Designing a Minibinder for an Acyl Carrier Protein

Our target is an acyl carrier protein from the Terrabacteria group, or possibly one domain of it.

Target sequence: MTPDNAPQTSCMDEARRLLAAAMDAPDLAWQIDETKDFLDAGVNSGEIIRLLFECEKHLGVEIDDAEMSSITSLKELAALLHRYKTGSGHVV

We start from an 87-residue minibinder: SPDSDEESEEERLERLLRRYKKLLKRQAKMLEKFIQRLKRYLKELEERGDHEAARKVARFIDRLEDYKARLQRQIERLERMLEKFAQ

The site on the target is mostly helical. Ile48, Ile49, Leu52, Phe53 and Met68 form a nonpolar patch, bordered by acidic Glu56, Glu62 and Asp65 and faced by the binder's first helix. The second helix meets target Asp37, Leu39, Asp40, Asn44, Ser45 and Gly46. Every structure and binding effect here is a presumably reasonable computed guess, not a measurement.

Each trial changes the binder that is the current lead, initially the starting design.

Trial 1. We begin with Arg70Asn, in the second helix, where the arginine forms a salt bridge with target Asp40. The predicted verdict is a loss. The variant has no reliable placement on the target. Short, neutral asparagine cannot keep the charge pair, which may matter in this starting sequence.

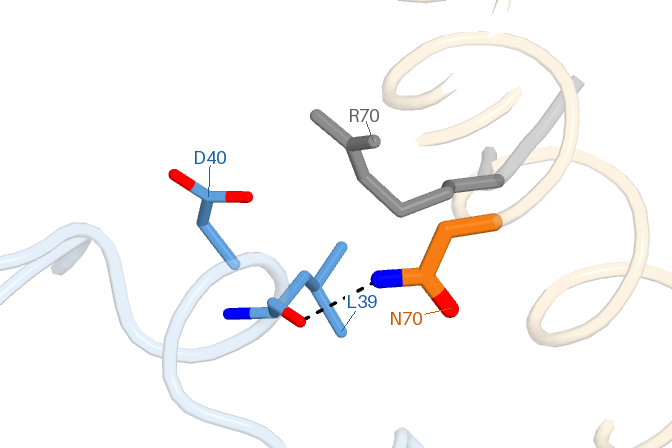
Arg70Asn beside target Leu39 and Asp40, with the old side chain gray, the new one orange and target residues blue, as in all close-ups. These views use one predicted model apiece and draw its polar contacts as dashes; a bond that most other predictions lack is treated as absent in the text.

Trial 2. Next is Tyr20Met, in the first helix, where the tyrosine rests on target Ile48, Ile49 and Leu52. This likely makes a looser binder than the current lead. No dependable complex emerges, perhaps because a flexible chain covers this patch less well than a flat ring.

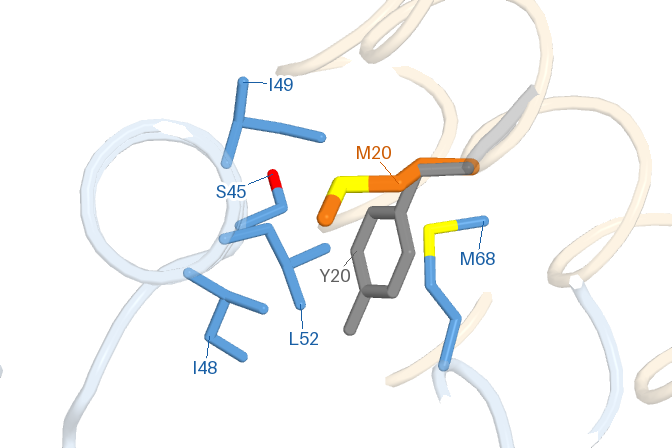
Tyr20Met overlaid on the earlier pose, near target Ile48, Ile49 and Leu52.

Trial 3. Now we try Gln74Leu+Leu78Ser. Gln74 lies against target Leu39, Asn44 and Ser45, making side-chain and backbone hydrogen bonds with Ser45, which Leu78 also touches. Against the current lead, the pair is predicted to give a poorer binder. Its position is uncertain. Leucine lacks glutamine's hydrogen-bonding amide and serine offers little packing surface, so either could be responsible.

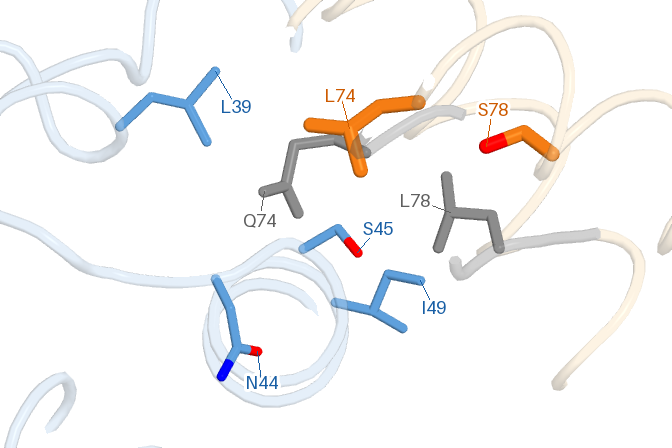
Gln74Leu+Leu78Ser near target Leu39, Asn44 and Ser45.

Trial 4. Leu13Tyr+Gln74Met replaces a leucine that only grazes target Ile49 and Phe53, along with the glutamine bonded to target Ser45. As a result, predicted affinity decreases. The binder finds no convincing fit. Losing the amide is again a plausible cause, though the bulky tyrosine may contribute.

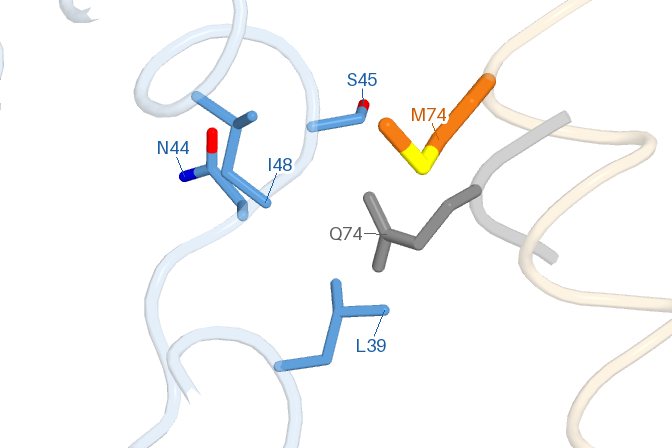
Gln74Met near target Leu39, Asn44 and Ser45.

Trial 5. Consider Leu17Phe+Arg19Tyr. Leu17 touches target Ile49, while Arg19 forms salt bridges with target Glu56 and Asp65 and a hydrogen bond to the Ile63 backbone. With these changes, modelled affinity falls. The binding geometry is unresolved, but tyrosine probably serves an acidic border less well than arginine.

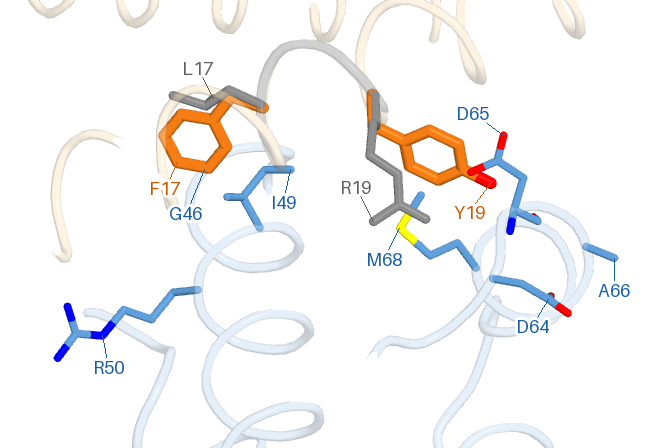
Leu17Phe+Arg19Tyr overlaid on the earlier pose, near target Ile49, Asp65 and Met68.

Trial 6. Tyr20Phe+Gln27Arg alters the ring on target Ile48, Ile49 and Leu52, and a glutamine that just brushes target Ser69. The predicted verdict is a gain, and this becomes the current lead. Phe20 keeps those contacts and adds target Ser45 and Met68, while Arg27 hydrogen-bonds to the Ser69 backbone. A ring without a hydroxyl may suit the nonpolar patch, and arginine reaches farther, but we cannot divide the credit.

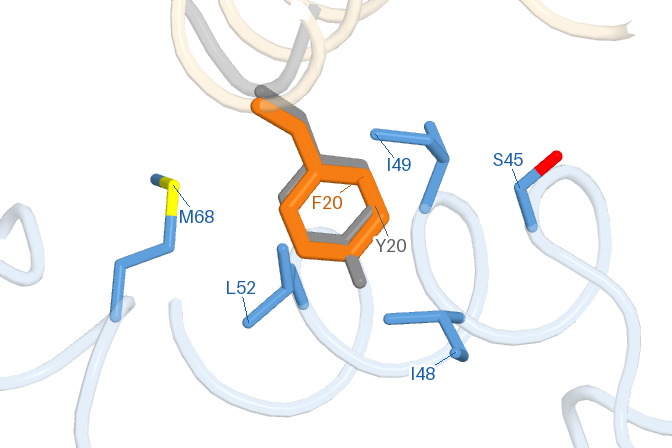
Tyr20Phe among target Ser45, Ile48, Ile49, Leu52 and Met68.

Trial 7. In Leu17Met+Leu78Gln, the outgoing leucines touch target Ile49 and Ser45, respectively. The result is likely neither tighter nor looser, so we keep the current lead. Met17 still touches Ile49, and Gln78 lies against Ser45 and adds a hydrogen bond. That bond may merely repay the cost of taking a polar group out of water.

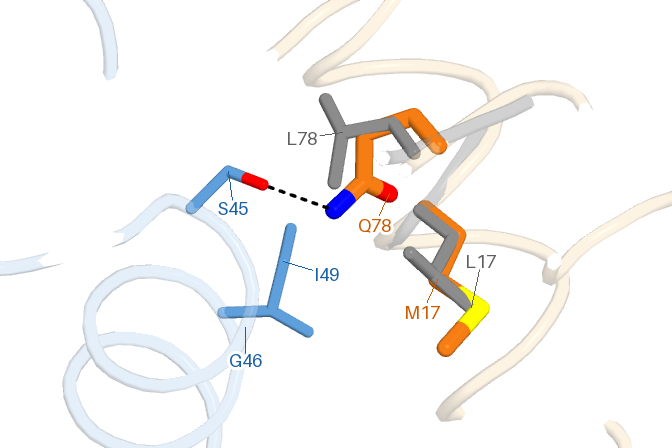
Leu17Met+Leu78Gln near target Ser45, Gly46 and Ile49.

Trial 8. Gln74Tyr changes only the glutamine that sits by target Leu39 and Asn44 and bonds to Ser45. Against the current lead, it is predicted to leave a much poorer binder. No trustworthy arrangement appears. This isolates position 74, and suggests that a large ring cannot reproduce the amide's fit and hydrogen bonds.

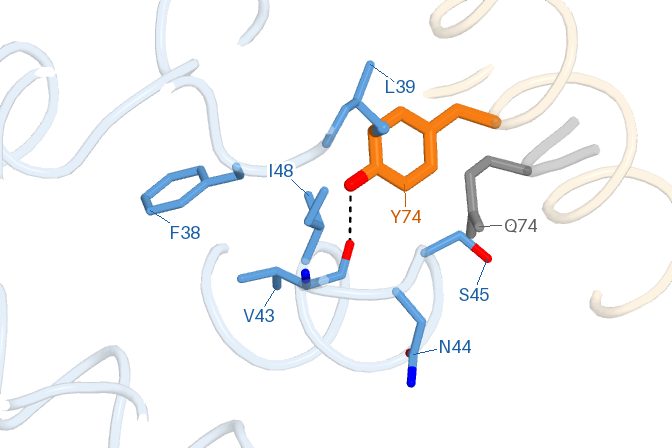
Gln74Tyr near target Leu39, Asn44 and Ser45.

Trial 9. We turn to Glu9Tyr+Phe20Met. Glu9 touches target Phe53 and pairs with Lys57, and Phe20 covers the nonpolar patch. As a result of the pair, computed affinity decreases sharply. The complex is poorly defined. Methionine at 20 was already unfavorable alone, making the lost ring a suspect, although Tyr9 may add to the cost.

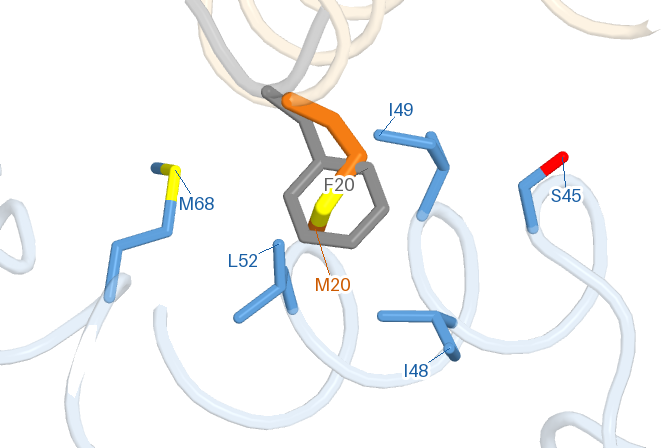
Phe20Met overlaid on the earlier pose, near target Ile48, Ile49, Leu52 and Met68.

Trial 10. Arg70Gln+Leu78Asn replaces the arginine paired with target Asp40 and the leucine on target Ser45. With these changes, predicted affinity falls steeply. We get no reliable placement. Glutamine gives up the charge pair and asparagine offers less nonpolar surface, but their effects cannot be separated.

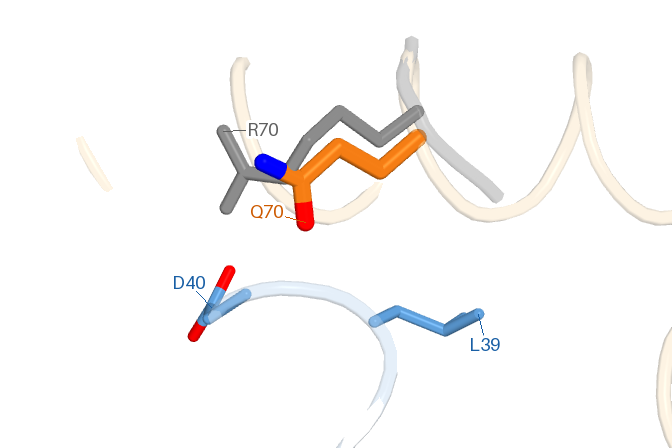
Arg70Gln overlaid on the earlier pose, beside target Leu39 and Asp40.

Trial 11. Next comes Leu16Ala+Arg27Leu. Leu16 sits on target Leu52 and Phe53, and Arg27 bonds to the target's Ser69 backbone. The predicted verdict is a large loss. The binder's position is in doubt. Alanine probably leaves a gap over the nonpolar patch, and leucine's side chain cannot donate a hydrogen bond.

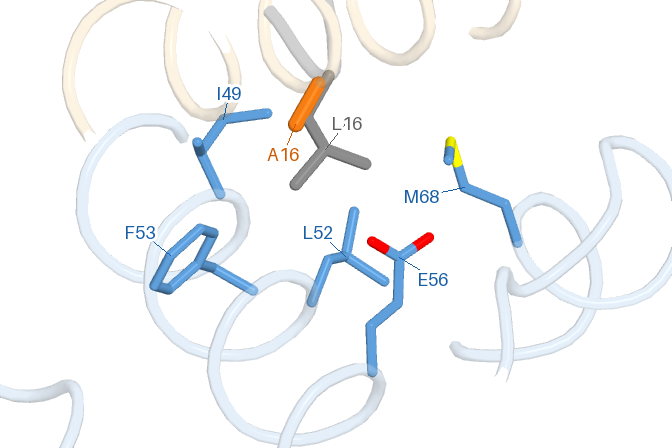
Leu16Ala overlaid on the earlier pose, near target Ile49, Leu52 and Phe53.

Trial 12. Glu9Asp+Leu17Met changes the glutamate that touches target Phe53 and pairs with Lys57, and the leucine on target Ile49. This likely makes a much tighter binder, and it becomes the current lead. Asp9 keeps Phe53 but loses the salt bridge, Met17 keeps Ile49, and binder Leu78 now reaches Ile49 too. The helices may settle better, but these contacts do not explain so large a gain, and neither change is tested alone.

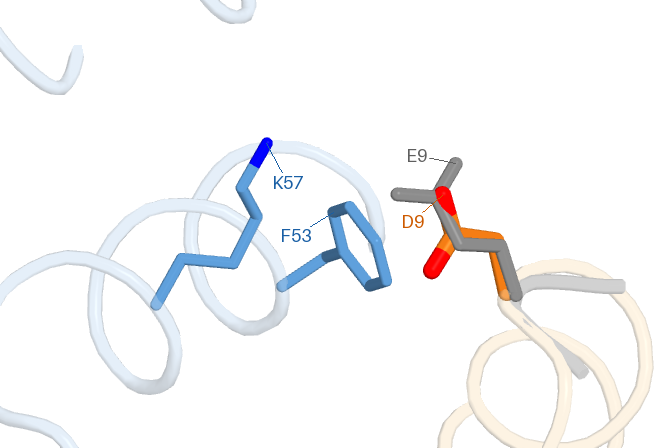
Glu9Asp beside target Phe53 and Lys57.

Trial 13. Now take Met17Phe+Arg19Tyr. Met17 touches target Ile49, while Arg19 here pairs with target Glu62 and Asp65, bonds to the Ile63 backbone and lies against Met68. Relative to the current lead, we predict a far poorer binder. No credible complex forms. As in trial 5, the lost charge is a plausible cause, though Phe17 could also crowd Ile49.

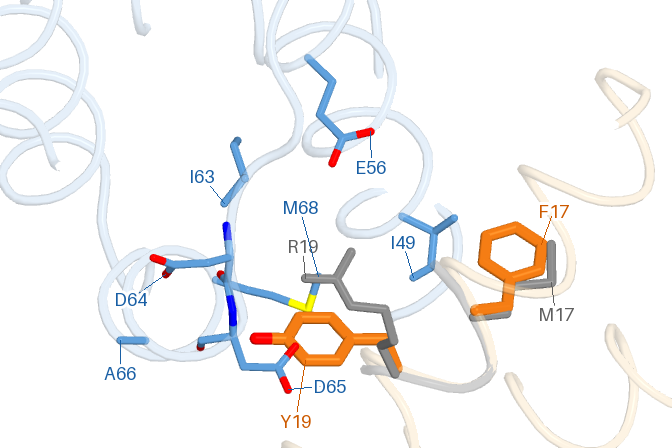
Met17Phe+Arg19Tyr overlaid on the earlier pose, near target Ile49, Ile63 and Asp65.

Trial 14. In Leu16Gly+Leu78His, the first leucine covers target Ile49, Leu52 and Phe53, and the second touches target Ser45 and Ile49. As a result of these changes, expected affinity drops greatly. The fit is unresolved. Glycine removes the side chain and tends to destabilize helices, while histidine may sit poorly against Ile49.

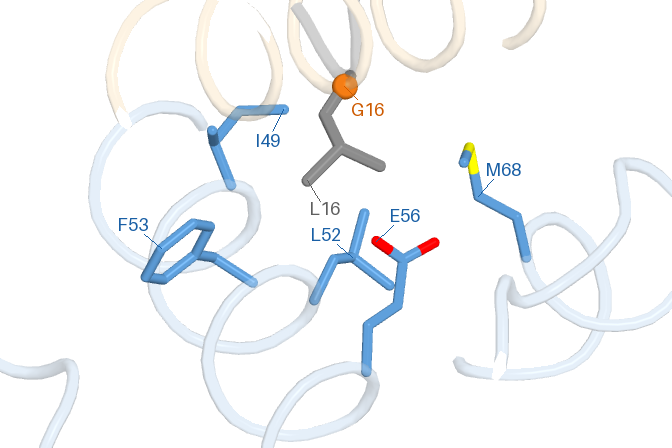
Leu16Gly overlaid on the earlier pose, near target Ile49, Leu52 and Phe53.

Trial 15. Arg12Ala+Leu13Asn replaces two neighbors that both rest against target Phe53. With this pair, modelled affinity falls a long way. The binder has no dependable position. One smaller and one more polar side chain probably leave that ring poorly covered.

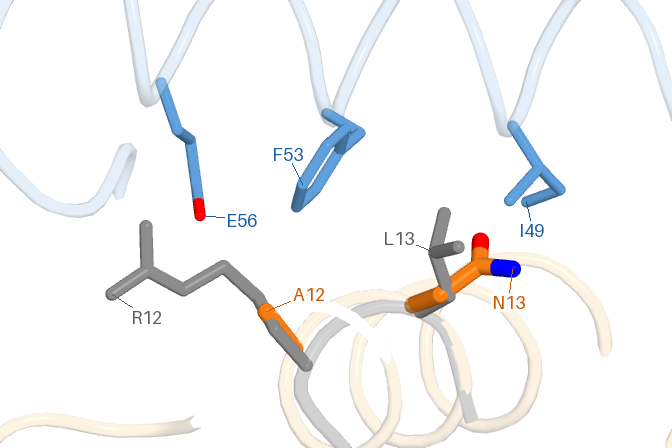
Arg12Ala+Leu13Asn near target Ile49, Phe53 and Glu56.

Trial 16. We revisit Arg70Asn, with the arginine still paired to target Asp40. The predicted verdict is a gain, and this becomes the current lead. Asn70 hydrogen-bonds to the backbone of target Leu39. The same change was a loss in trial 1, so the four changes adopted since may hold the binder where a short amide can reach that backbone.

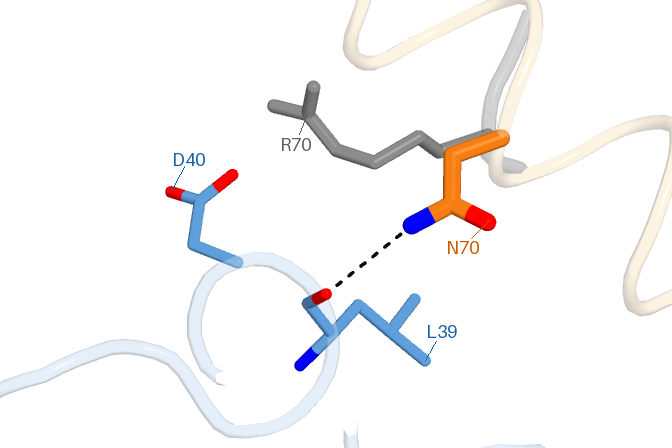
Arg70Asn beside target Leu39 and Asp40.

Trial 17. Leu23Ile swaps a leucine on target Met68 and Ser69 for its isomer. The binder is likely neither tighter nor looser, and the current lead stays. Ile23 keeps both contacts and adds target Asp65, while binder Phe20 gains target Leu52 and loses Ser45. These small shifts seem to balance out.

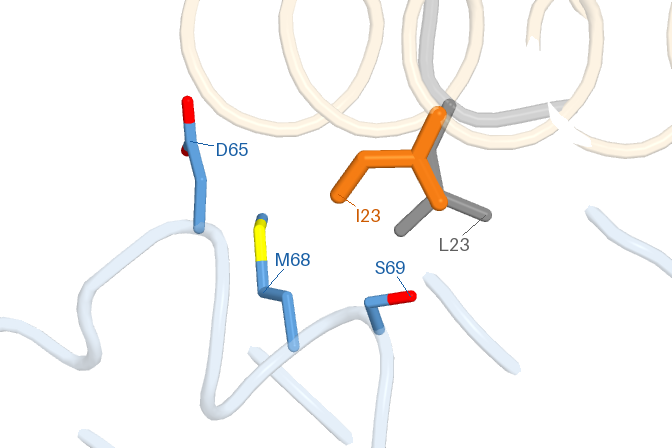
Leu23Ile near target Asp65, Met68 and Ser69.

The best design overall comes from trial 16 and carries Glu9Asp+Leu17Met+Tyr20Phe+Gln27Arg+Arg70Asn. It has a confidently modelled interface and is predicted to bind far better than the starting design.

Final sequence: SPDSDEESDEERLERLMRRFKKLLKRRAKMLEKFIQRLKRYLKELEERGDHEAARKVARFIDRLEDYKANLQRQIERLERMLEKFAQ

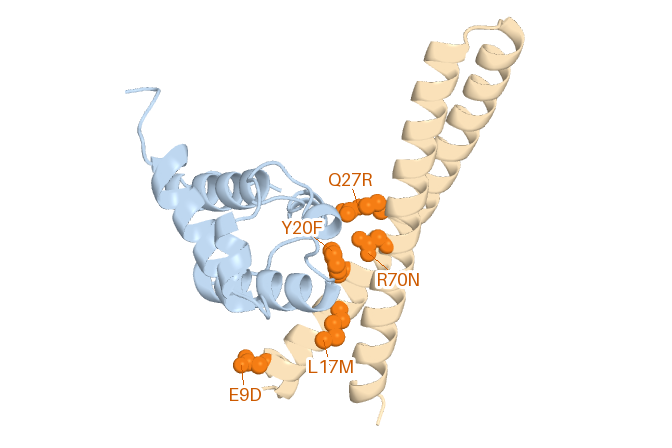
The whole final complex, with the target pale blue, the binder pale orange and side chains that differ from the start as orange spheres.

So what does this target want? The predictions favor nonpolar cover for its Ile48, Ile49, Phe53 and Met68. On the binder, that means a ring at 20, leucines at 13 and 16, methionine at 17, and leucine or isoleucine at 23. They also favor arginines at 12, 15 and 19, facing the acidic border. Asp9 and Arg27 each arrive with a partner, so their own worth is uncertain, and the final interface does not feature Arg27.

On the binder's second helix, the predictions favor Gln74 for hydrogen bonds to target Ser45, with Leu78 packed alongside. Asn70 is favored for reaching the target's Leu39 backbone, but only with the earlier changes in place. They argue most directly against methionine at 20 and tyrosine at 74. On the weaker evidence of paired changes, they also discourage nonpolar replacements at 74, rings at 17 and 19 together, and shrinking the side chains that cover target Phe53.